# Shaping an antibody Fv against a PadR-like regulator

The target, a PadR-like family transcriptional regulator from Bacillota (possibly one domain of it): MNELILKKYIPMTETTYYTLLALNEPRHGYAIMQFISELTQKRIQMGTGTLYTMLGRLVEDRLIKIVSQDSVKKVYHITEEGNELIKMEIDRLTHQLENGEQIYGK

The starting Fv: VH: QVQLVQSGAEVKKPGASVKVSCKASGYTFILYNIHWVRQAPGQGLEWMGYINPRDGDTKYNEKFKGKATMTSDTSASTAYMELSSLRSDDTAVYYCARSGYYRQYLDYWGQGTTVTVSS VL: DIVMTQSPSTLSASVGDRVTITCKASQSIKKKLAWYQQKPGKAPKLLISDAKTLQSGVPSRFSGSGSGTEFTLTISSLQPDDFATYFCQQYKTTPLTFGQGTKLEIK

Structure prediction before any mutation:
Amino acid sequence: MNELILKKYIPMTETTYYTLLALNEPRHGYAIMQFISELTQKRIQMGTGTLYTMLGRLVEDRLIKIVSQDSVKKVYHITEEGNELIKMEIDRLTHQLENGEQIYGK
Amino acid sequence: QVQLVQSGAEVKKPGASVKVSCKASGYTFILYNIHWVRQAPGQGLEWMGYINPRDGDTKYNEKFKGKATMTSDTSASTAYMELSSLRSDDTAVYYCARSGYYRQYLDYWGQGTTVTVSS
Amino acid sequence: DIVMTQSPSTLSASVGDRVTITCKASQSIKKKLAWYQQKPGKAPKLLISDAKTLQSGVPSRFSGSGSGTEFTLTISSLQPDDFATYFCQQYKTTPLTFGQGTKLEIK
Repeated sequence: MNELILKKYIPMTETTYYTLLALNEPRHGYAIMQFISELTQKRIQMGTGTLYTMLGRLVEDRLIKIVSQDSVKKVYHITEEGNELIKMEIDRLTHQLENGEQIYGK
Repeated sequence: QVQLVQSGAEVKKPGASVKVSCKASGYTFILYNIHWVRQAPGQGLEWMGYINPRDGDTKYNEKFKGKATMTSDTSASTAYMELSSLRSDDTAVYYCARSGYYRQYLDYWGQGTTVTVSS
Repeated sequence: DIVMTQSPSTLSASVGDRVTITCKASQSIKKKLAWYQQKPGKAPKLLISDAKTLQSGVPSRFSGSGSGTEFTLTISSLQPDDFATYFCQQYKTTPLTFGQGTKLEIK
């Protein structure tokens, strides 16, 4: 992983964050949208255009990979580099939460 | 396969110095802090400090300031700890271990390096 | 510095027993506590982070609980591989500090 990828993705957008979480297991695009909607109790409901633009970028940056495809759908999965990135973001978010709680209460 | 491989055992006389190495593999070296932890014979674990290999920043346990110097070489994915002015009570096993930047639990450890200081 | 105190220092138990090891912090560390297992001549191995989060590859018979100042590590049905020394560690603030260890011995 290089500094350009770190700078591009840290801090991470919510949509990228939840897409990487959804791809902890192999999933196709509809399953990704369904997983994110259920996980966030419908707070995040991604449109297909937004999702596939982001999936293309994540594949290009080698944070996810296509693990199977047929004529109609592709199945995506997070890479080891993507796993490193999501873990770094989780650590950053945990620290940010702790800082907020320290200053503004319990 | 995250792995931290440390340099071999050292036998030193009082007053000498020693430099222990910790070579990392299987992950992106600059994304994690490297900590040093000592364990004297028959004793518990004692945190000595860490280095952040991304920017070279260090944090030392006050007990080891002036005794330990922590450095890293990002091109070699290797962290180092130098102990100076060795005394017999510096005899211990020295471990390197990694953590995230903020939540500093130690998820992978090196095998340990035994440093023996005797006259 | 935050002092971590483990009890008991030594625990004798038999295969199949349920065992509990306690770790007390001198001030609140919230949930910033890790548990390690160490066998003679080996490096410590991380078992649990954030007081309760089981690490990948660690058997489900291990569990952690607690927050604030009091924490427990529980082994629900002791196996031969579990006889070792166990350490808690706080990471709320530097210096990072460990408990003195609990040696779990076969009865």

The site comprised the target's N-terminal end, from Met1 to Lys7, and a helical face running from Glu84 to Glu98. Binder residues carry H: or L: for the heavy or light chain, target residues have no prefix, and numbering is sequential along each chain. Every structure and outcome here came from computation, so effects on binding are predictions and were not measured.

## The CDR-H3 loop

Round 1 tried H:Y101V, replacing a large aromatic side chain with a short, branched one. The starting Fv had no reliable placement on the target, so the partners of H:Tyr101 were unknown. The variant ranked worse and was dropped. Its placement was also uncertain, leaving no contacts to explain the result.

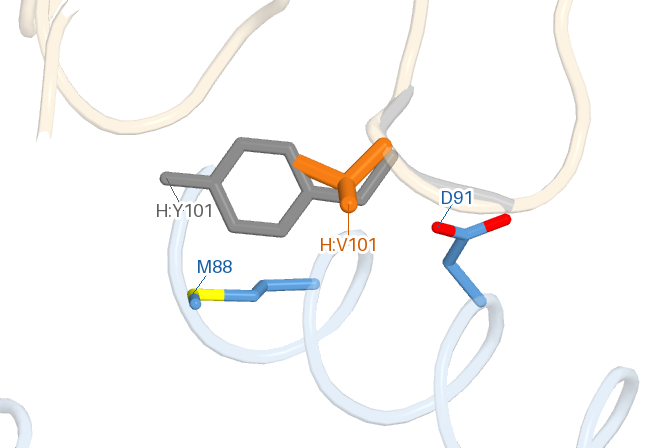
H:Y101V near Met88 and Asp91, with the old side chain in gray, the new one in orange and target residues in blue. The close-ups each come from a single predicted structure, whose polar contacts are dashed; the discussion ignores those that don't recur across predictions.

Round 2 made H:G100L in the starting design, adding a side chain where no contacts could yet be assigned. It ranked far better and became the best design so far. H:Leu100 rested against Asp91. Leucine may have supplied packing surface while restricting a loop that glycine had left flexible.

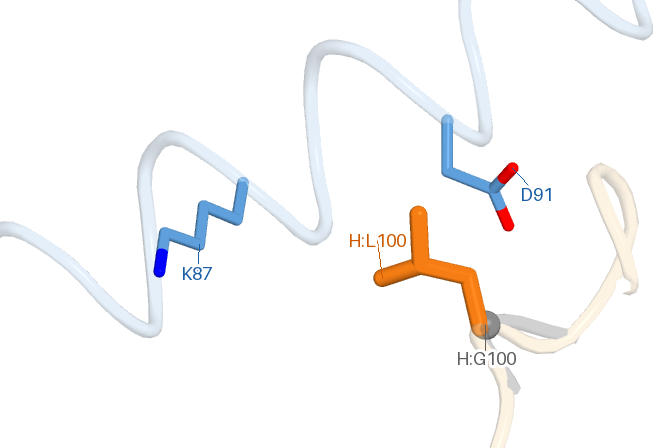
H:G100L beside the target's Lys87 and Asp91.

## CDR-H1 and the central loops

In round 3, H:I30N put an amide in place of an isoleucine that only grazed Glu3 and Leu6. This ranked far worse, so isoleucine stayed. H:Asn30 made no consistent target contact, suggesting that even light nonpolar contact near Leu6 mattered, or that isoleucine helped shape the loop.

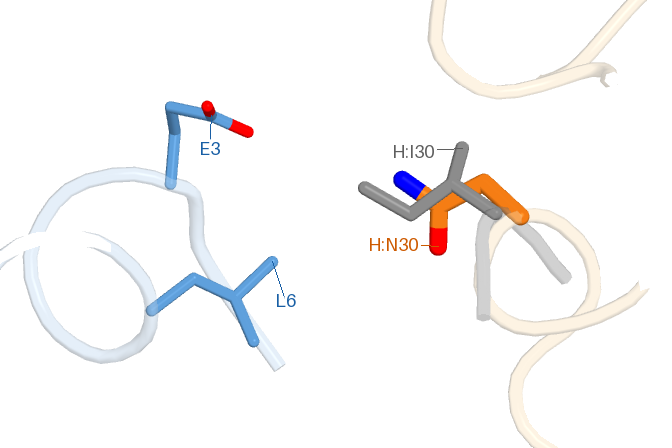
H:I30N with Glu3 and Leu6 of the target.

Round 4 combined H:T28Y and H:L100Y. H:Thr28 had hydrogen-bonded to Glu84 through both backbone and side chain, while H:Leu100 lay against Asp91. The pair ranked about the same and was not kept. H:Tyr28 packed against Met1, Glu81 and Glu84, and H:Tyr100 still met Asp91. Elsewhere, H:Leu31 reached Met1, H:Tyr32 hydrogen-bonded to Glu84 and H:Arg103 gained packing with Asp91. These additions may have offset the loss of threonine's hydrogen bonds.

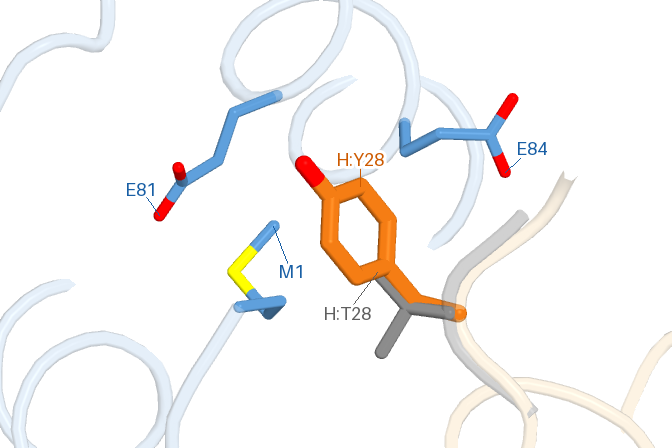
H:T28Y among Met1, Glu81 and Glu84.

Round 5 paired H:L100G with L:K92Q, removing the leucine next to Asp91 and a CDR-L3 lysine that had no lasting target contact. The result ranked far worse and was discarded. The Fv could no longer be placed reliably. Given round 2, the return to glycine was the likely cause, although the light-chain change was never tested alone.

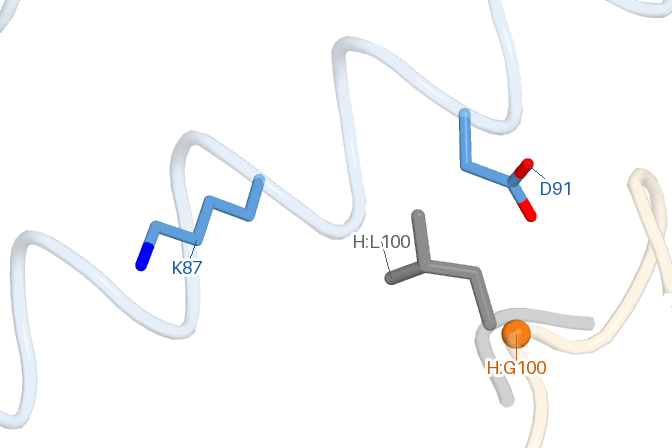
H:L100G shown with Lys87 and Asp91.

Round 6 introduced H:L31V and H:N33Y. H:Leu31 had touched Leu6 and Glu84, whereas H:Asn33 had no regular partner on the target. This design ranked better, and both changes were carried forward. H:Val31 sat against Leu6 and Met88, H:Tyr33 made no persistent contact, and H:Arg54 gained packing with Glu3. Valine plausibly suited that nonpolar patch, but tyrosine could have helped indirectly, so neither earned sole credit.

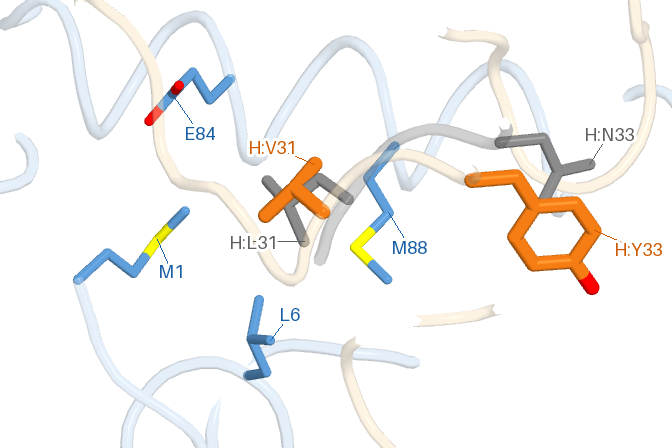
H:L31V and H:N33Y, with Met1, Leu6, Glu84 and Met88 drawn.

## CDR-H2 and the helix around Asp91

Round 7 tested H:D55N at a CDR-H2 aspartate with no stable target contact. It ranked better, making it the best design so far. Asparagine likewise lacked a steady partner, but H:Leu100 now reached Lys87, and H:Tyr101 traded Met88 for packing against Arg92 and a hydrogen bond to His95. Removing a negative charge may have helped against a site rich in acidic residues, though no direct contact at position 55 explained the gain.

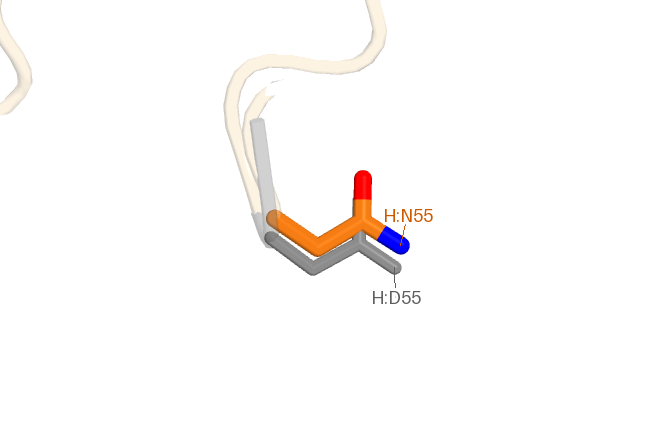
H:D55N, with no target residue near enough to draw.

Two arginines changed in round 8, through H:R54K and H:R103W. H:Arg54 had packed against Glu3 and Leu6 and formed a salt bridge with Glu3. H:Arg103 had held Asp91 by a salt bridge and a backbone hydrogen bond while touching Thr94. The variant ranked far worse and was set aside. It had no dependable pose. Tryptophan cannot form a salt bridge and lysine has less reach than arginine, so either change could have been responsible.

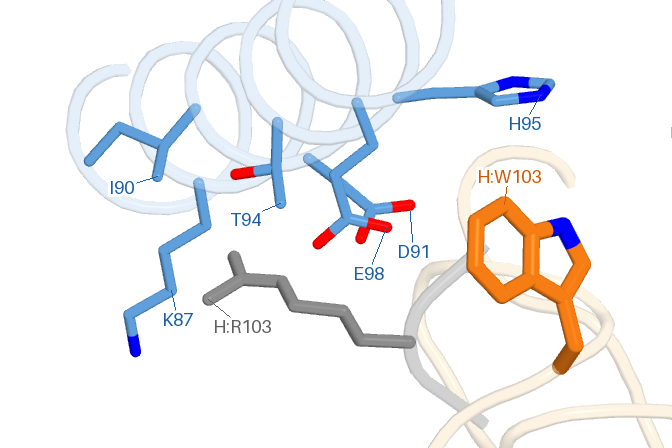
H:R103W laid onto the earlier design's pose, near Lys87, Asp91, Thr94 and Glu98.

Round 9 made H:Y102K. This tyrosine had lain across Thr94, His95 and Glu98, hydrogen-bonding to Glu98 and, through its backbone, to Asp91. Lysine ranked far worse and was rejected. The model no longer settled on a binding position. A positive charge near Glu98 apparently could not replace a broad ring tipped with a hydroxyl.

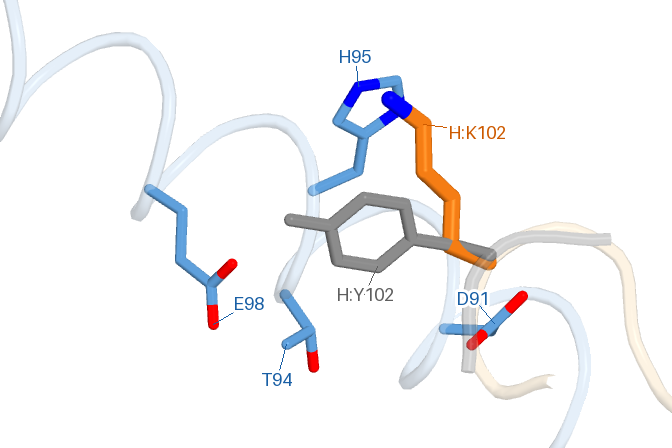
H:Y102K overlaid on the earlier pose with Asp91, Thr94, His95 and Glu98.

Round 10 joined H:T28Y to H:Y102N, altering the threonine that touched Met1 and bonded to Glu84, along with the tyrosine spanning Thr94, His95 and Glu98. Together they ranked far worse, and neither was retained. No trustworthy pose emerged. Since H:Tyr28 had been tolerated in round 4, albeit in another setting, suspicion fell mainly on asparagine, probably too short to cover the same stretch of helix.

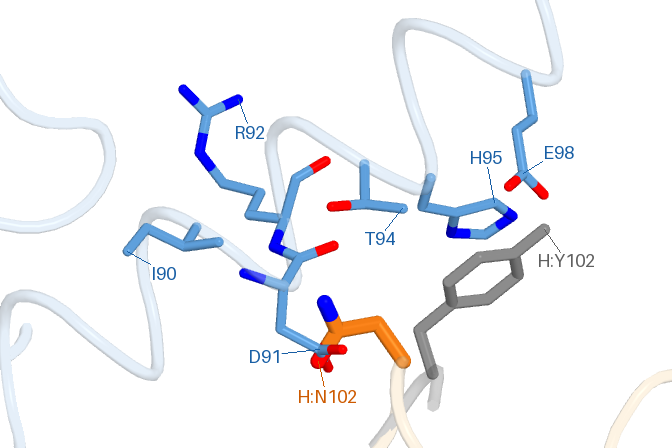
H:Y102N placed on the earlier pose, with target residues including Asp91, Thr94, His95 and Glu98.

In round 11, H:Y32T accompanied H:R103H. H:Tyr32 had only brushed Lys87, while H:Arg103 engaged Asp91 and Thr94. This combination ranked far worse and was dropped. Its contacts could not be assigned with confidence. Histidine, shorter and mostly neutral, would probably lose the Asp91 salt bridge, but a structural role for H:Tyr32 could not be excluded.

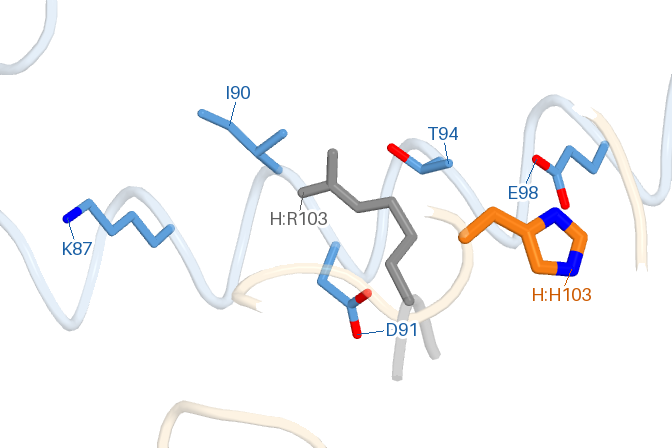
H:R103H with Lys87, Ile90, Asp91, Thr94 and Glu98.

Round 12 tried H:Y102M alone, exchanging the ring that covered Thr94, His95 and Glu98 for a flexible, nonpolar chain. Methionine ranked far worse, so tyrosine remained. The placement again became uncertain. Taken with lysine and asparagine, this suggested a need for tyrosine's flat shape, its hydrogen bond to Glu98, or both.

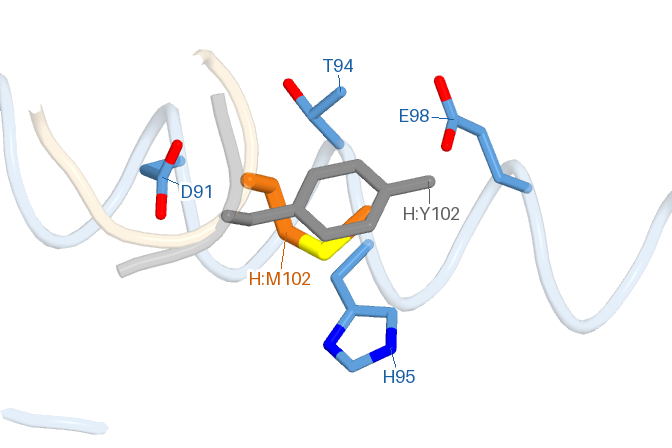
H:Y102M next to Asp91, Thr94, His95 and Glu98.

## Along the helix from Glu84 to His95

Round 13 applied H:Y27T to a tyrosine that made only glancing contact with Glu84. The change ranked worse and was not adopted. H:Thr27 gained a hydrogen bond to Glu84, and H:Tyr102 added packing with Asp91 and Arg92, but H:Tyr101 gave up its Arg92 and His95 contacts for Met88. The rearrangement in CDR-H3 may have cost more than the new bond returned.

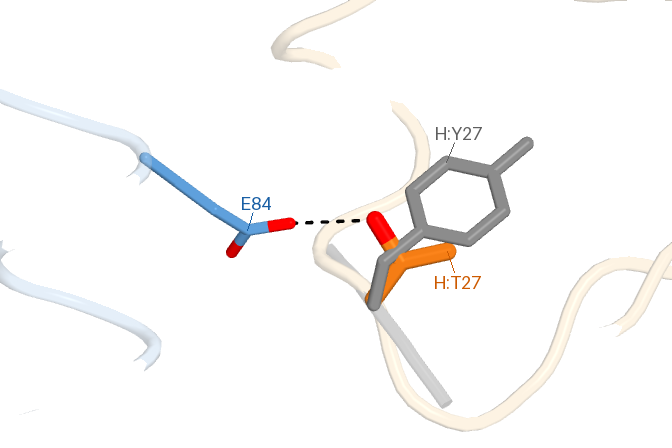
H:Y27T beside the target's Glu84.

Round 14 made H:T28K, replacing the threonine that lay against Met1 and hydrogen-bonded to Glu84. It ranked far worse, and threonine was kept. With no reliable pose, the cause remained unclear. Despite the nearby glutamates, a long, flexible lysine perhaps provided neither threonine's close hydrogen bonding nor tyrosine's packing surface.

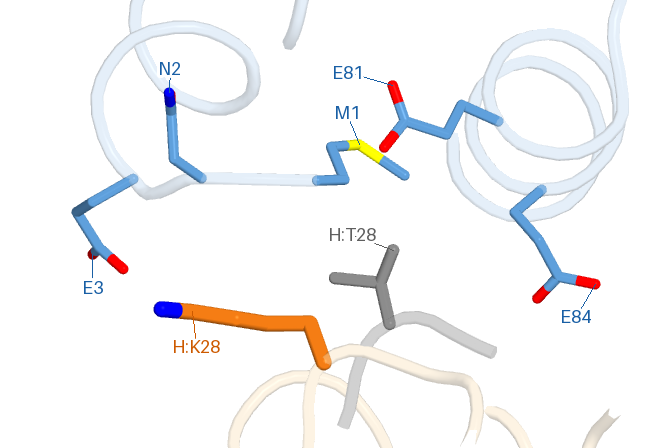
H:T28K with Met1, Asn2, Glu3, Glu81 and Glu84.

Round 15 combined H:T28N with H:L100F. Threonine had contacted Met1 and Glu84, and leucine had contacted Lys87 and Asp91. The pair ranked far worse and was discarded. H:Asn28 bonded to the Met1 backbone instead of Glu84, while H:Phe100 kept leucine's partners. H:Arg103 gained packing with Asp91 and a hydrogen bond to the Lys87 backbone, but H:Tyr101 lost Arg92 and His95. Those losses and the missing Glu84 bonds probably contributed, though the two changes could not be separated.

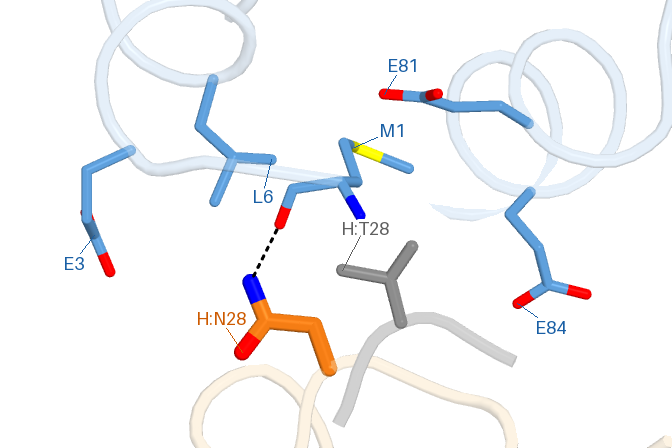
H:T28N shown with Met1, Glu3, Leu6, Glu81 and Glu84.

Round 16 tested H:Y101T. The tyrosine had packed against Arg92 and His95, with a hydrogen bond to His95 and a backbone bond to Asp91. Threonine ranked far worse and was rejected. Only its backbone bond survived, and H:Leu100 lost contact with Lys87. As valine had hinted in round 1, a short, branched side chain seemed unable to stand in for the ring.

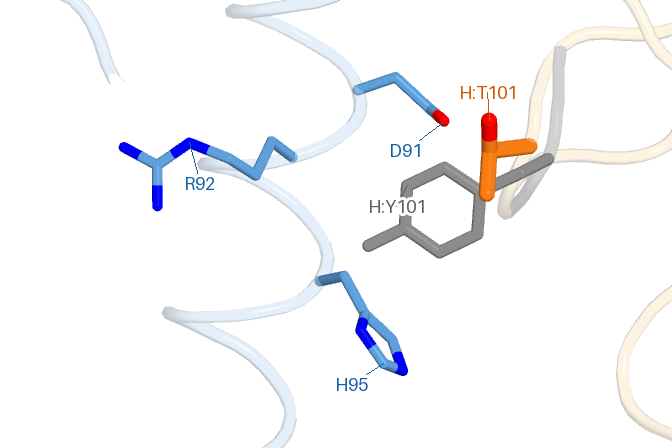
H:Y101T near Asp91, Arg92 and His95.

## The whole interface

The overall best design came from round 7. It carried H:L31V, H:N33Y, H:D55N and H:G100L, ranked far better than the start and had a confidently predicted interface.

Its sequence: VH: QVQLVQSGAEVKKPGASVKVSCKASGYTFIVYYIHWVRQAPGQGLEWMGYINPRNGDTKYNEKFKGKATMTSDTSASTAYMELSSLRSDDTAVYYCARSLYYRQYLDYWGQGTTVTVSS VL: DIVMTQSPSTLSASVGDRVTITCKASQSIKKKLAWYQQKPGKAPKLLISDAKTLQSGVPSRFSGSGSGTEFTLTISSLQPDDFATYFCQQYKTTPLTFGQGTKLEIK

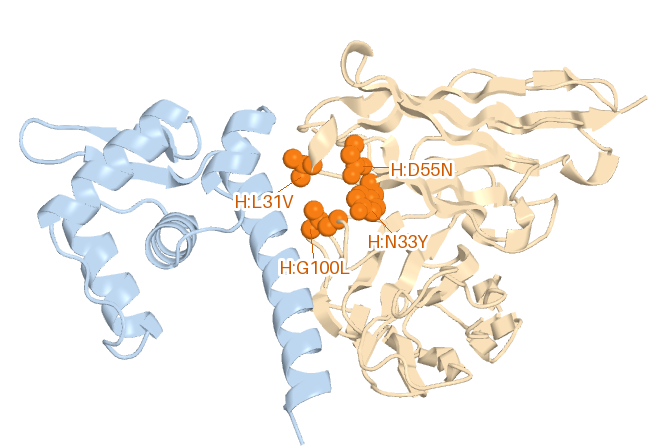
The final complex, with the target pale blue, the binder pale orange and side chains that differ from the start as orange spheres.

The predictions favored a CDR-H3 built around Asp91, which received backbone hydrogen bonds from H:Tyr101, H:Tyr102 and H:Arg103. They favored leucine at H:100 against Lys87 and Asp91, tyrosine at H:101 for Arg92 and His95, and tyrosine at H:102 for Thr94, His95 and Glu98.

Toward the target's N-terminal end, they favored nonpolar H:Ile30 and H:Val31 around Leu6, and the small hydroxyl side chain of H:Thr28 at Glu84, although tyrosine there was tolerated in one pairing. Modelled salt bridges joined H:Arg54 to Glu3, H:Arg103 to Asp91 and L:Lys32 to Glu98, but none was tested alone.

The predictions argued against glycine at H:100, a small polar residue at H:30, aspartate at H:55, and giving up the rings at H:27, H:101 or H:102. They also disfavored lysine at H:28 or H:102, where a nearby glutamate was not reason enough to replace a side chain that already fitted.